User: A helical tryptophan marks the binding site on this target, a SpoIIAA family protein from Shewanella. Its partner is a 63-residue minibinder.

Target sequence: MITLTPQGNTLSVAGRLDAAVVKQLWPEVATLVPADTSCLDLRQLSYSDSAGVAFLLELWQRAHSRGQSITLMSPSPQLGKLIALYDLEAFFVEEA

Starting binder: MSARQEREYRRAMFRYVKAGLRGIQAAKRRYGLSDGESFDLILAFVQSLVEVKREMREYFARR

How are the designs compared?

Expert: Each carries one replacement in the binder and is judged against the parent sequence, meaning the best design so far. Every structure and binding outcome here is a prediction, with no experimental measurement behind it.

User: The binder's Asp35, on helix 2, rests against target Trp26 and makes a backbone hydrogen bond to it. Does glutamate in place of Asp35 bring stronger predicted binding?

Expert: No, predicted binding is about the same, so Asp35 stays. Glutamate keeps those contacts, adds another hydrogen bond to Trp26 and reaches target Pro27. The cost of ordering a longer side chain may offset these additions.

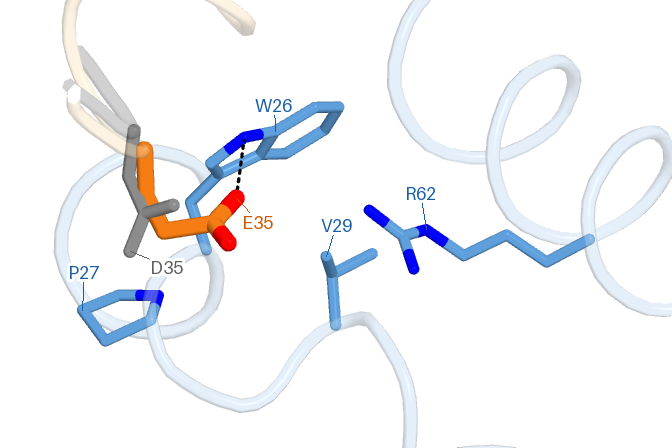
Glutamate (orange) in place of Asp35 (gray), with target Trp26, Pro27, Val29 and Arg62 in blue. Here and below, any dashes link polar atoms that lie close in one sampled model; the text goes by what most predictions agree on, which may be fewer bonds.

User: Gln47, on binder helix 2, grazes target Ser50 and Tyr86. Is modelled binding gained or reduced with isoleucine in its place?

Expert: Neither; it is essentially unchanged in the model. Isoleucine only brushes Tyr86, so it probably buries little of its hydrophobic surface.

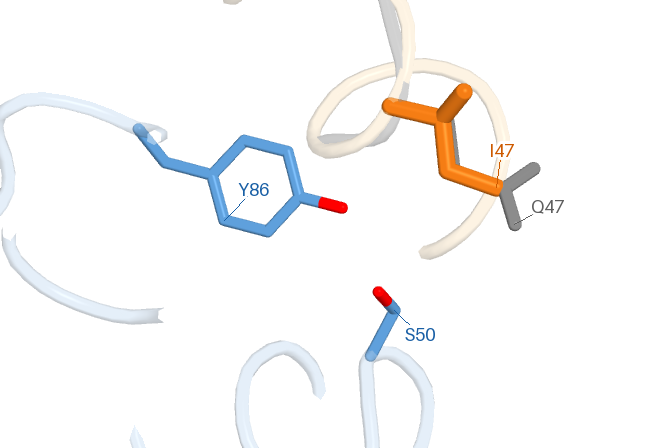
Isoleucine in place of Gln47, near target Ser50 and Tyr86.

User: Ser38, on the same helix, lightly touches target Trp26. Would alanine in its place be expected to raise or lower binding?

Expert: Neither; predicted binding stays level. Alanine has no lasting target contact, which suggests the serine hydroxyl contributes little in this parent sequence.

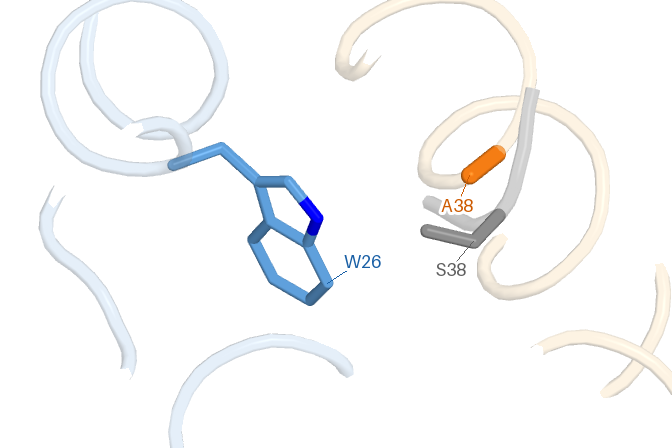
Alanine in place of Ser38, near target Trp26.

User: The binder's Val46 sits against target Ala54 and Tyr86. If a design with isoleucine in place of Val46 were built, would it beat the parent sequence?

Expert: Probably not; they are predicted to be even. Isoleucine additionally reaches target Leu57, and binder Arg57 gains a salt bridge to target Asp87. There seems to be room for the extra carbon, but the added contacts bring no clear benefit, and valine stays.

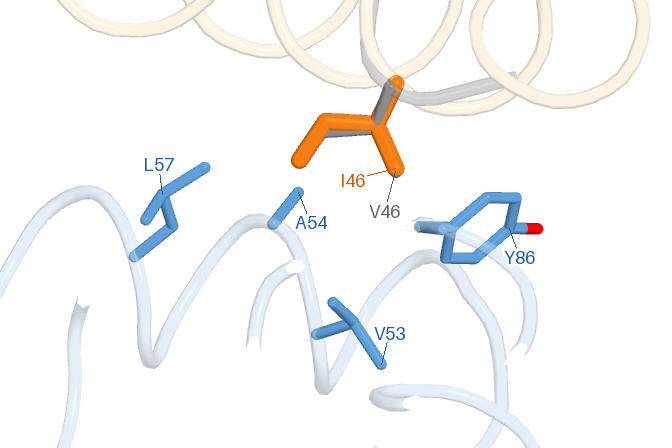
Isoleucine in place of Val46, with target Val53, Ala54, Leu57 and Tyr86.

User: Met13, on binder helix 1, hardly reaches target Asp87. Does tyrosine in place of Met13 strengthen predicted binding?

Expert: Yes, far stronger binding is predicted, and this design becomes the parent sequence. Tyrosine hydrogen-bonds to the backbone of target Tyr86 and lies against Asp87 and Phe91. Its rigid ring probably fills underused space while holding the hydroxyl near a backbone partner. Binder Arg57 also pairs with Asp87, although the binder's Val17, Lys18 and Ile42 lose touch with target Leu88, Phe91 and Ala54, respectively.

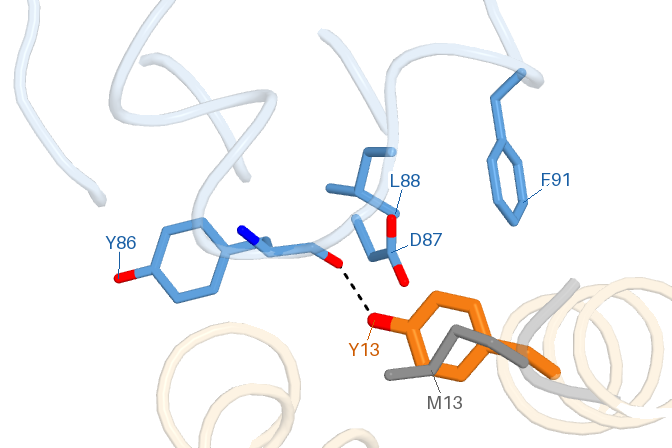
Tyrosine in place of Met13, with target Tyr86, Asp87, Leu88 and Phe91.

User: Lys53, on binder helix 2, hydrogen-bonds to the backbone of target Leu85 and leans on Asp87. Is computed binding gained or reduced with aspartate in its place?

Expert: Reduced, by a large computed margin. Aspartate loses the hydrogen bond and puts negative charge beside target Asp87, which likely repels it. Helix 1 contacts rearrange too: some packing is gained, but binder Tyr9 loses its hydrogen bond to Asp87, and Tyr13 leaves target Phe91.

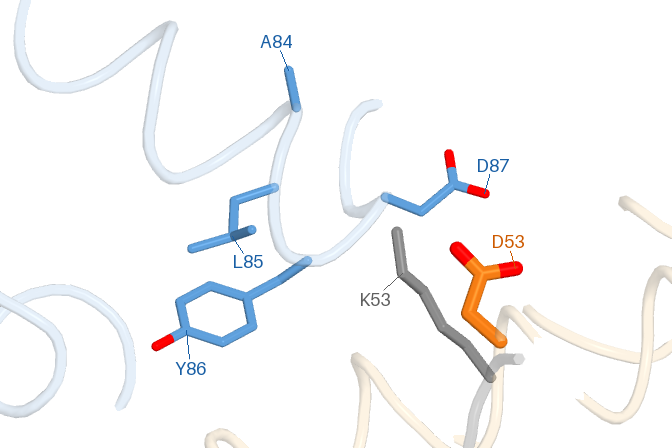
Aspartate in place of Lys53, with target Ala84, Leu85, Tyr86 and Asp87.

User: The binder's Leu43 lies against target Ser50. Would serine in place of Leu43 be expected to raise or lower binding?

Expert: Lower it, according to the prediction. Serine only skims target Ala54. Small and polar, it presumably cannot cover the surface that leucine shields from water.

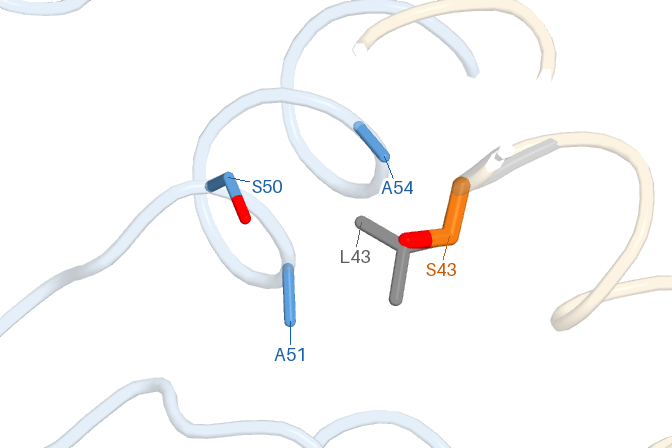
Serine in place of Leu43, with target Ser50, Ala51 and Ala54.

User: Arg57, late in binder helix 2, has that salt bridge to target Asp87. Would a design built with glutamate in its place outperform the parent sequence?

Expert: Probably not; it is predicted to fall short. Like charges now face each other. Binder Val17 and Ile42 recover their lost contacts, but apparently that cannot make up for turning attraction into repulsion.

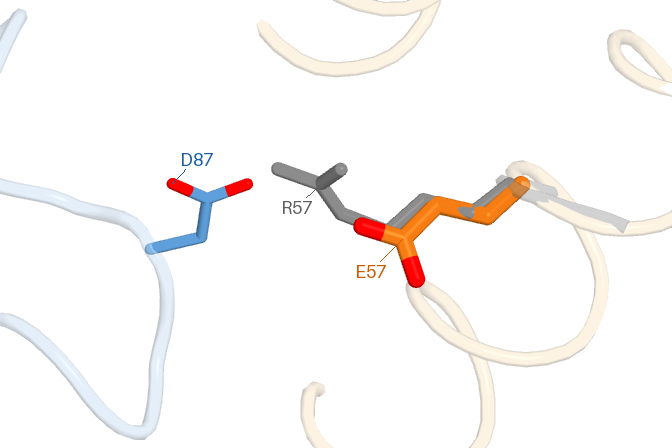
Glutamate in place of Arg57, near target Asp87.

User: Lys18, on binder helix 1, rests on target Trp60. Does valine in place of Lys18 bring stronger modelled binding?

Expert: Yes, modelled binding strengthens, and Val18 joins Tyr13 in the parent sequence. Valine touches the same tryptophan. A compact hydrophobic group may suit that ring better than a flexible, charged chain does.

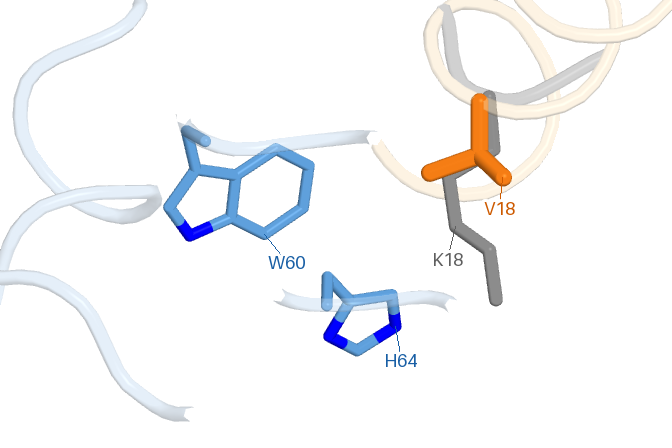
Valine in place of Lys18, with target Trp60 and His64.

User: One turn along, the binder's Arg22 just brushes target Gln61. Is predicted binding gained or reduced with glutamine in its place?

Expert: Neither; the prediction hardly moves. Glutamine touches Gln61 just as faintly, suggesting a peripheral position. Binder Lys53 trades its hydrogen bond to target Leu85 for contact with Tyr86, at no evident cost.

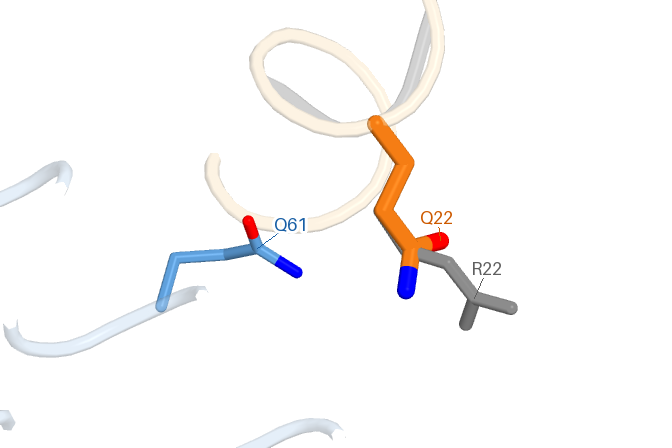
Glutamine in place of Arg22, near target Gln61.

User: The binder's Val18 now contacts target Trp60. Would alanine in place of Val18 be expected to raise or lower binding?

Expert: Lower binding is expected. Alanine makes no consistent target contact. Since lysine and valine both reach Trp60, a lone methyl group is probably too short.

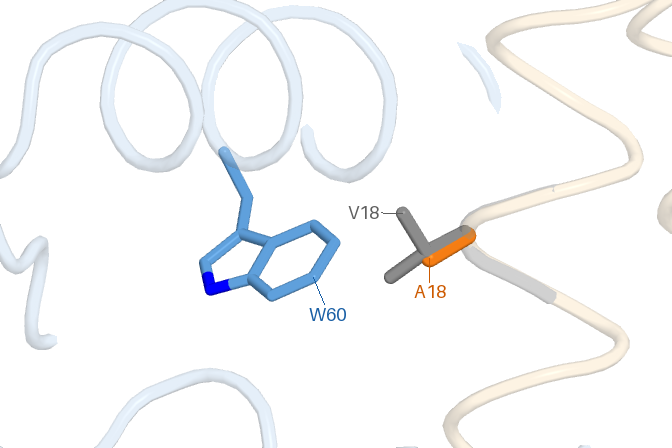
Alanine in place of Val18, near target Trp60.

User: The binder's Tyr13 hydrogen-bonds to the target's Tyr86 backbone and touches Asp87 and Phe91. If built, would a design with asparagine in its place beat the parent sequence?

Expert: Probably not; it is predicted to fall far short. Asparagine hydrogen-bonds to the backbone of target Asp87 but loses the ring's packing, and contacts gained elsewhere do not rescue it. Taken with methionine, this suggests the position needs bulk and a hydrogen bond together.

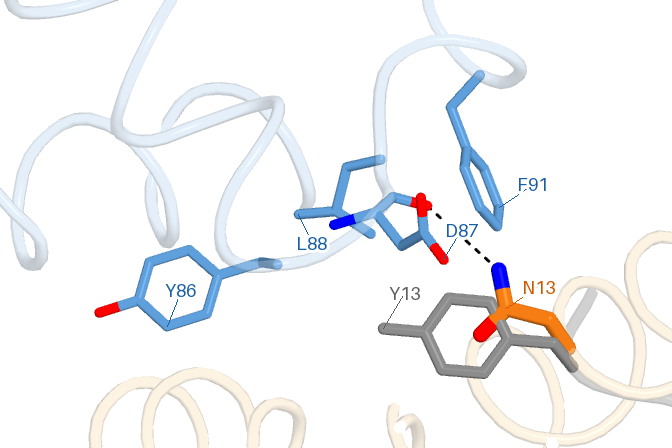
Asparagine in place of Tyr13, with target Tyr86, Asp87, Leu88 and Phe91.

User: Ala61, near the binder's C-terminus, has no persistent target contact. Does glutamate in its place strengthen computed binding?

Expert: No, computed binding roughly matches the parent sequence. Glutamate also stays clear of the target, probably too distant for its charge to matter.

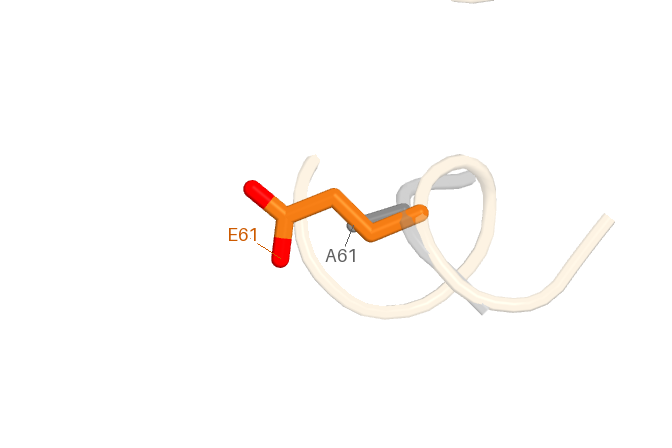
Glutamate in place of Ala61, with no target residue close enough to show.

User: Leu21, on binder helix 1, nestles against target Leu57 and Gln61. Is modelled binding gained or reduced with arginine in its place?

Expert: Reduced, in the model. Arginine keeps the Gln61 contact and forms a salt bridge with target Glu58, but leaves Leu57 and approaches the target's positive Arg62. Lost hydrophobic packing and repulsion likely outweigh the new pairing.

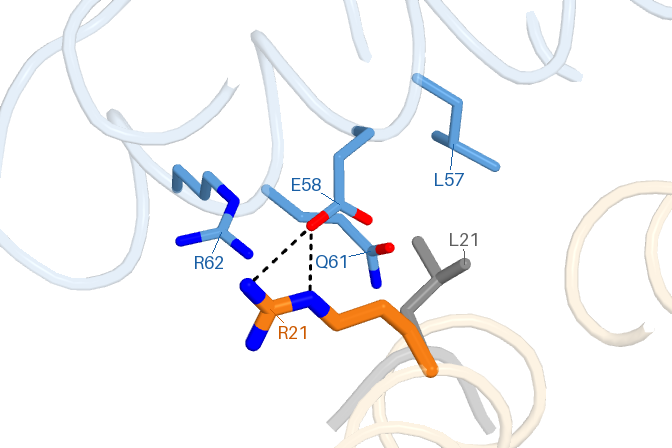
Arginine in place of Leu21, with target Leu57, Glu58, Gln61 and Arg62.

User: The binder's Lys53 still hydrogen-bonds to the target's Leu85 backbone and touches Asp87. Would leucine in its place be expected to raise or lower binding?

Expert: Lower it sharply, the prediction says. This design cannot be placed reliably on the target, so its contacts are unknown. Both leucine and aspartate remove a positive hydrogen-bond donor near Asp87, which may be their shared problem.

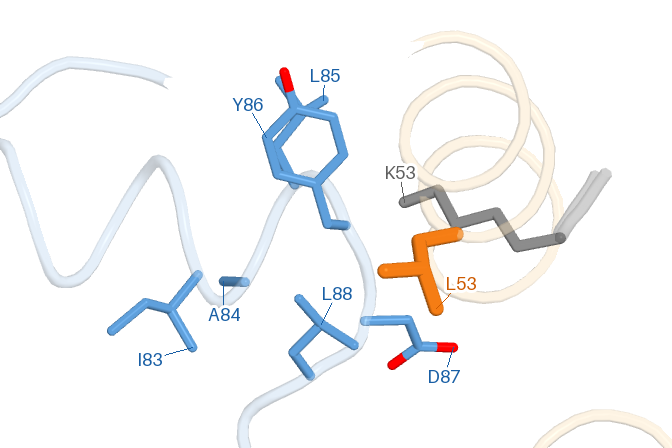
Leucine in place of Lys53, overlaid on the parent sequence's pose, with target Ile83 through Leu88.

User: Ile42, on binder helix 2, contacts target Trp26 and Glu58. Would a design built with valine in its place beat the parent sequence?

Expert: Most likely, yes; it is predicted to bind better and becomes the parent sequence. Valine touches only Trp26. Binder Ser38 gains a hydrogen bond to that tryptophan as Asp35 stops packing against it, and binder Gln25 meets target Arg62. The smaller side chain may let its neighbours settle more favorably.

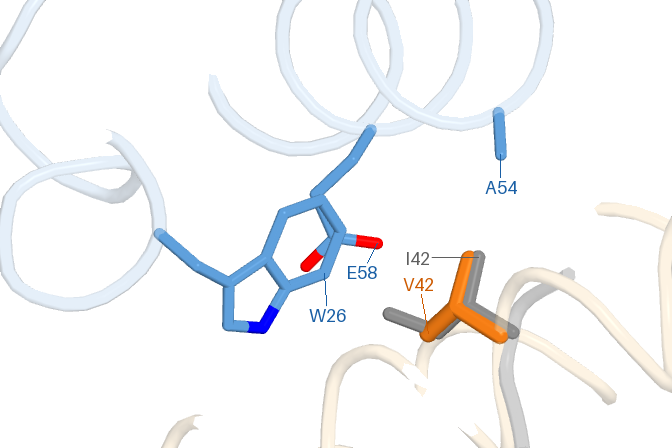
Valine in place of Ile42, with target Trp26, Ala54 and Glu58.

User: The binder's Arg22 now skims target Gln61 and Ser65. Does lysine in its place bring stronger predicted binding?

Expert: No, predicted binding is comparable. Lysine only grazes Gln61. As with glutamine, the contact seems too slight for the choice to matter.

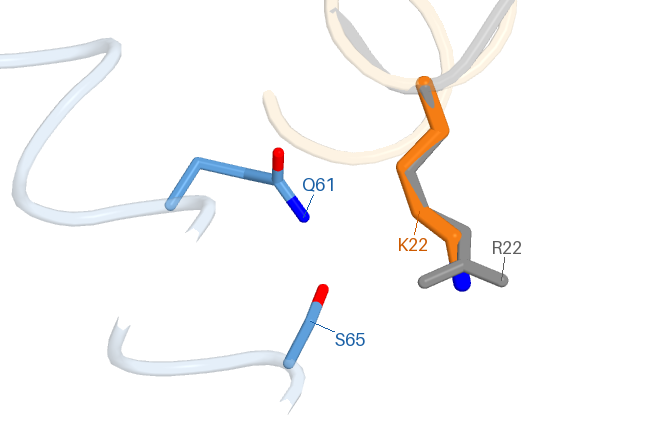
Lysine in place of Arg22, near target Gln61 and Ser65.

User: Gln25, on binder helix 1, hydrogen-bonds to target Glu58 and Gln61 and lies against Arg62. Is computed binding gained or reduced with arginine in its place?

Expert: Neither; computed binding holds steady. Arginine forms a salt bridge with Glu58 and keeps the Gln61 bond, but sets its charge beside target Arg62. Attraction and repulsion plausibly cancel.

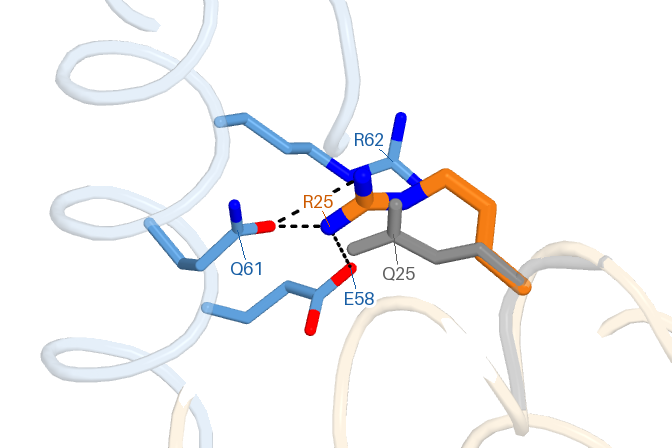
Arginine in place of Gln25, with target Glu58, Gln61 and Arg62.

User: Val50, on binder helix 2, sits against target Leu85 and Tyr86. Would methionine in its place be expected to raise or lower binding?

Expert: Neither; little change is expected, so valine stays. Methionine covers the same residues, suggesting either hydrophobic side chain serves. Elsewhere, binder Gln47 gains a hydrogen bond to target Ser50, while binder Phe39 loses touch with target Ala51.

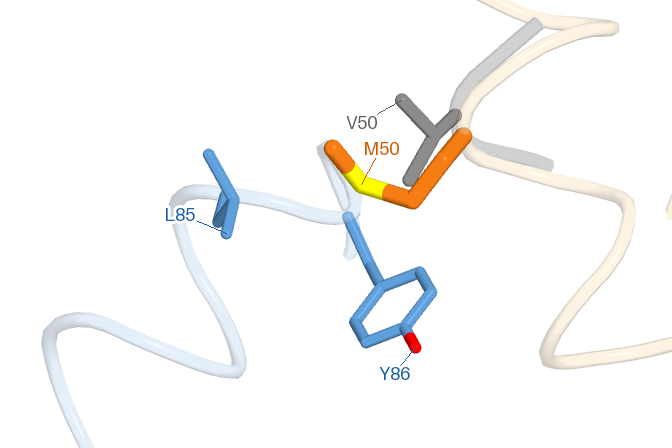
Methionine in place of Val50, with target Leu85 and Tyr86.

User: Which design is best overall?

Expert: The one with tyrosine in place of Met13, valine in place of Lys18 and valine in place of Ile42. It is predicted to bind far better than the starting binder, and its interface is modelled with confidence.

Its sequence: MSARQEREYRRAYFRYVVAGLRGIQAAKRRYGLSDGESFDLVLAFVQSLVEVKREMREYFARR

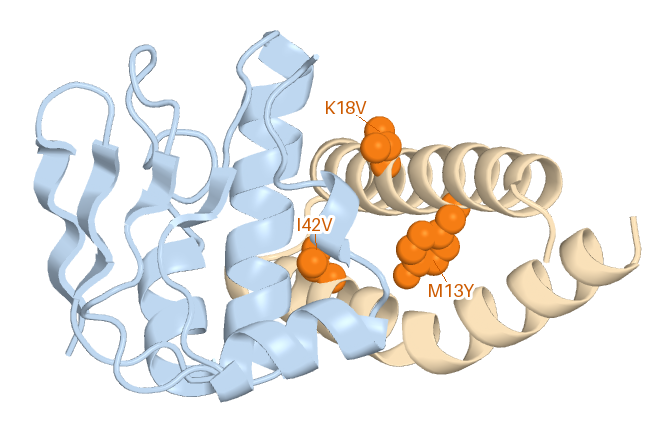
The final complex, with the target pale blue, the binder pale orange, and binder Tyr13, Val18 and Val42 as orange spheres.

User: What does this target want from a binder?

Expert: The predictions favor a close fit around target Asp87 above all. That means tyrosine at binder position 13, combining ring packing with a hydrogen bond to the backbone, and positive side chains at 53 and 57. Acidic residues at those two positions, leucine at 53 and asparagine at 13 are disfavored.

Along the target's helices, they favor hydrophobic binder residues of suitable size: Val18 on target Trp60, Leu21 on Leu57, Val42 on Trp26 and Leu43 over Ser50 and Ala51. Trimming helps at 42, but alanine at 18 and serine at 43 appear too small. Binder positions 46 and 50 tolerate somewhat larger hydrophobic residues. The binder's Tyr9, Phe14, Val17 and Phe39 also line the interface, though no replacement tests them.

Finally, the predictions give no reward for pairing arginine with target Glu58, probably because Arg62 is so close, and they disfavor giving up the binder's Leu21 to do so.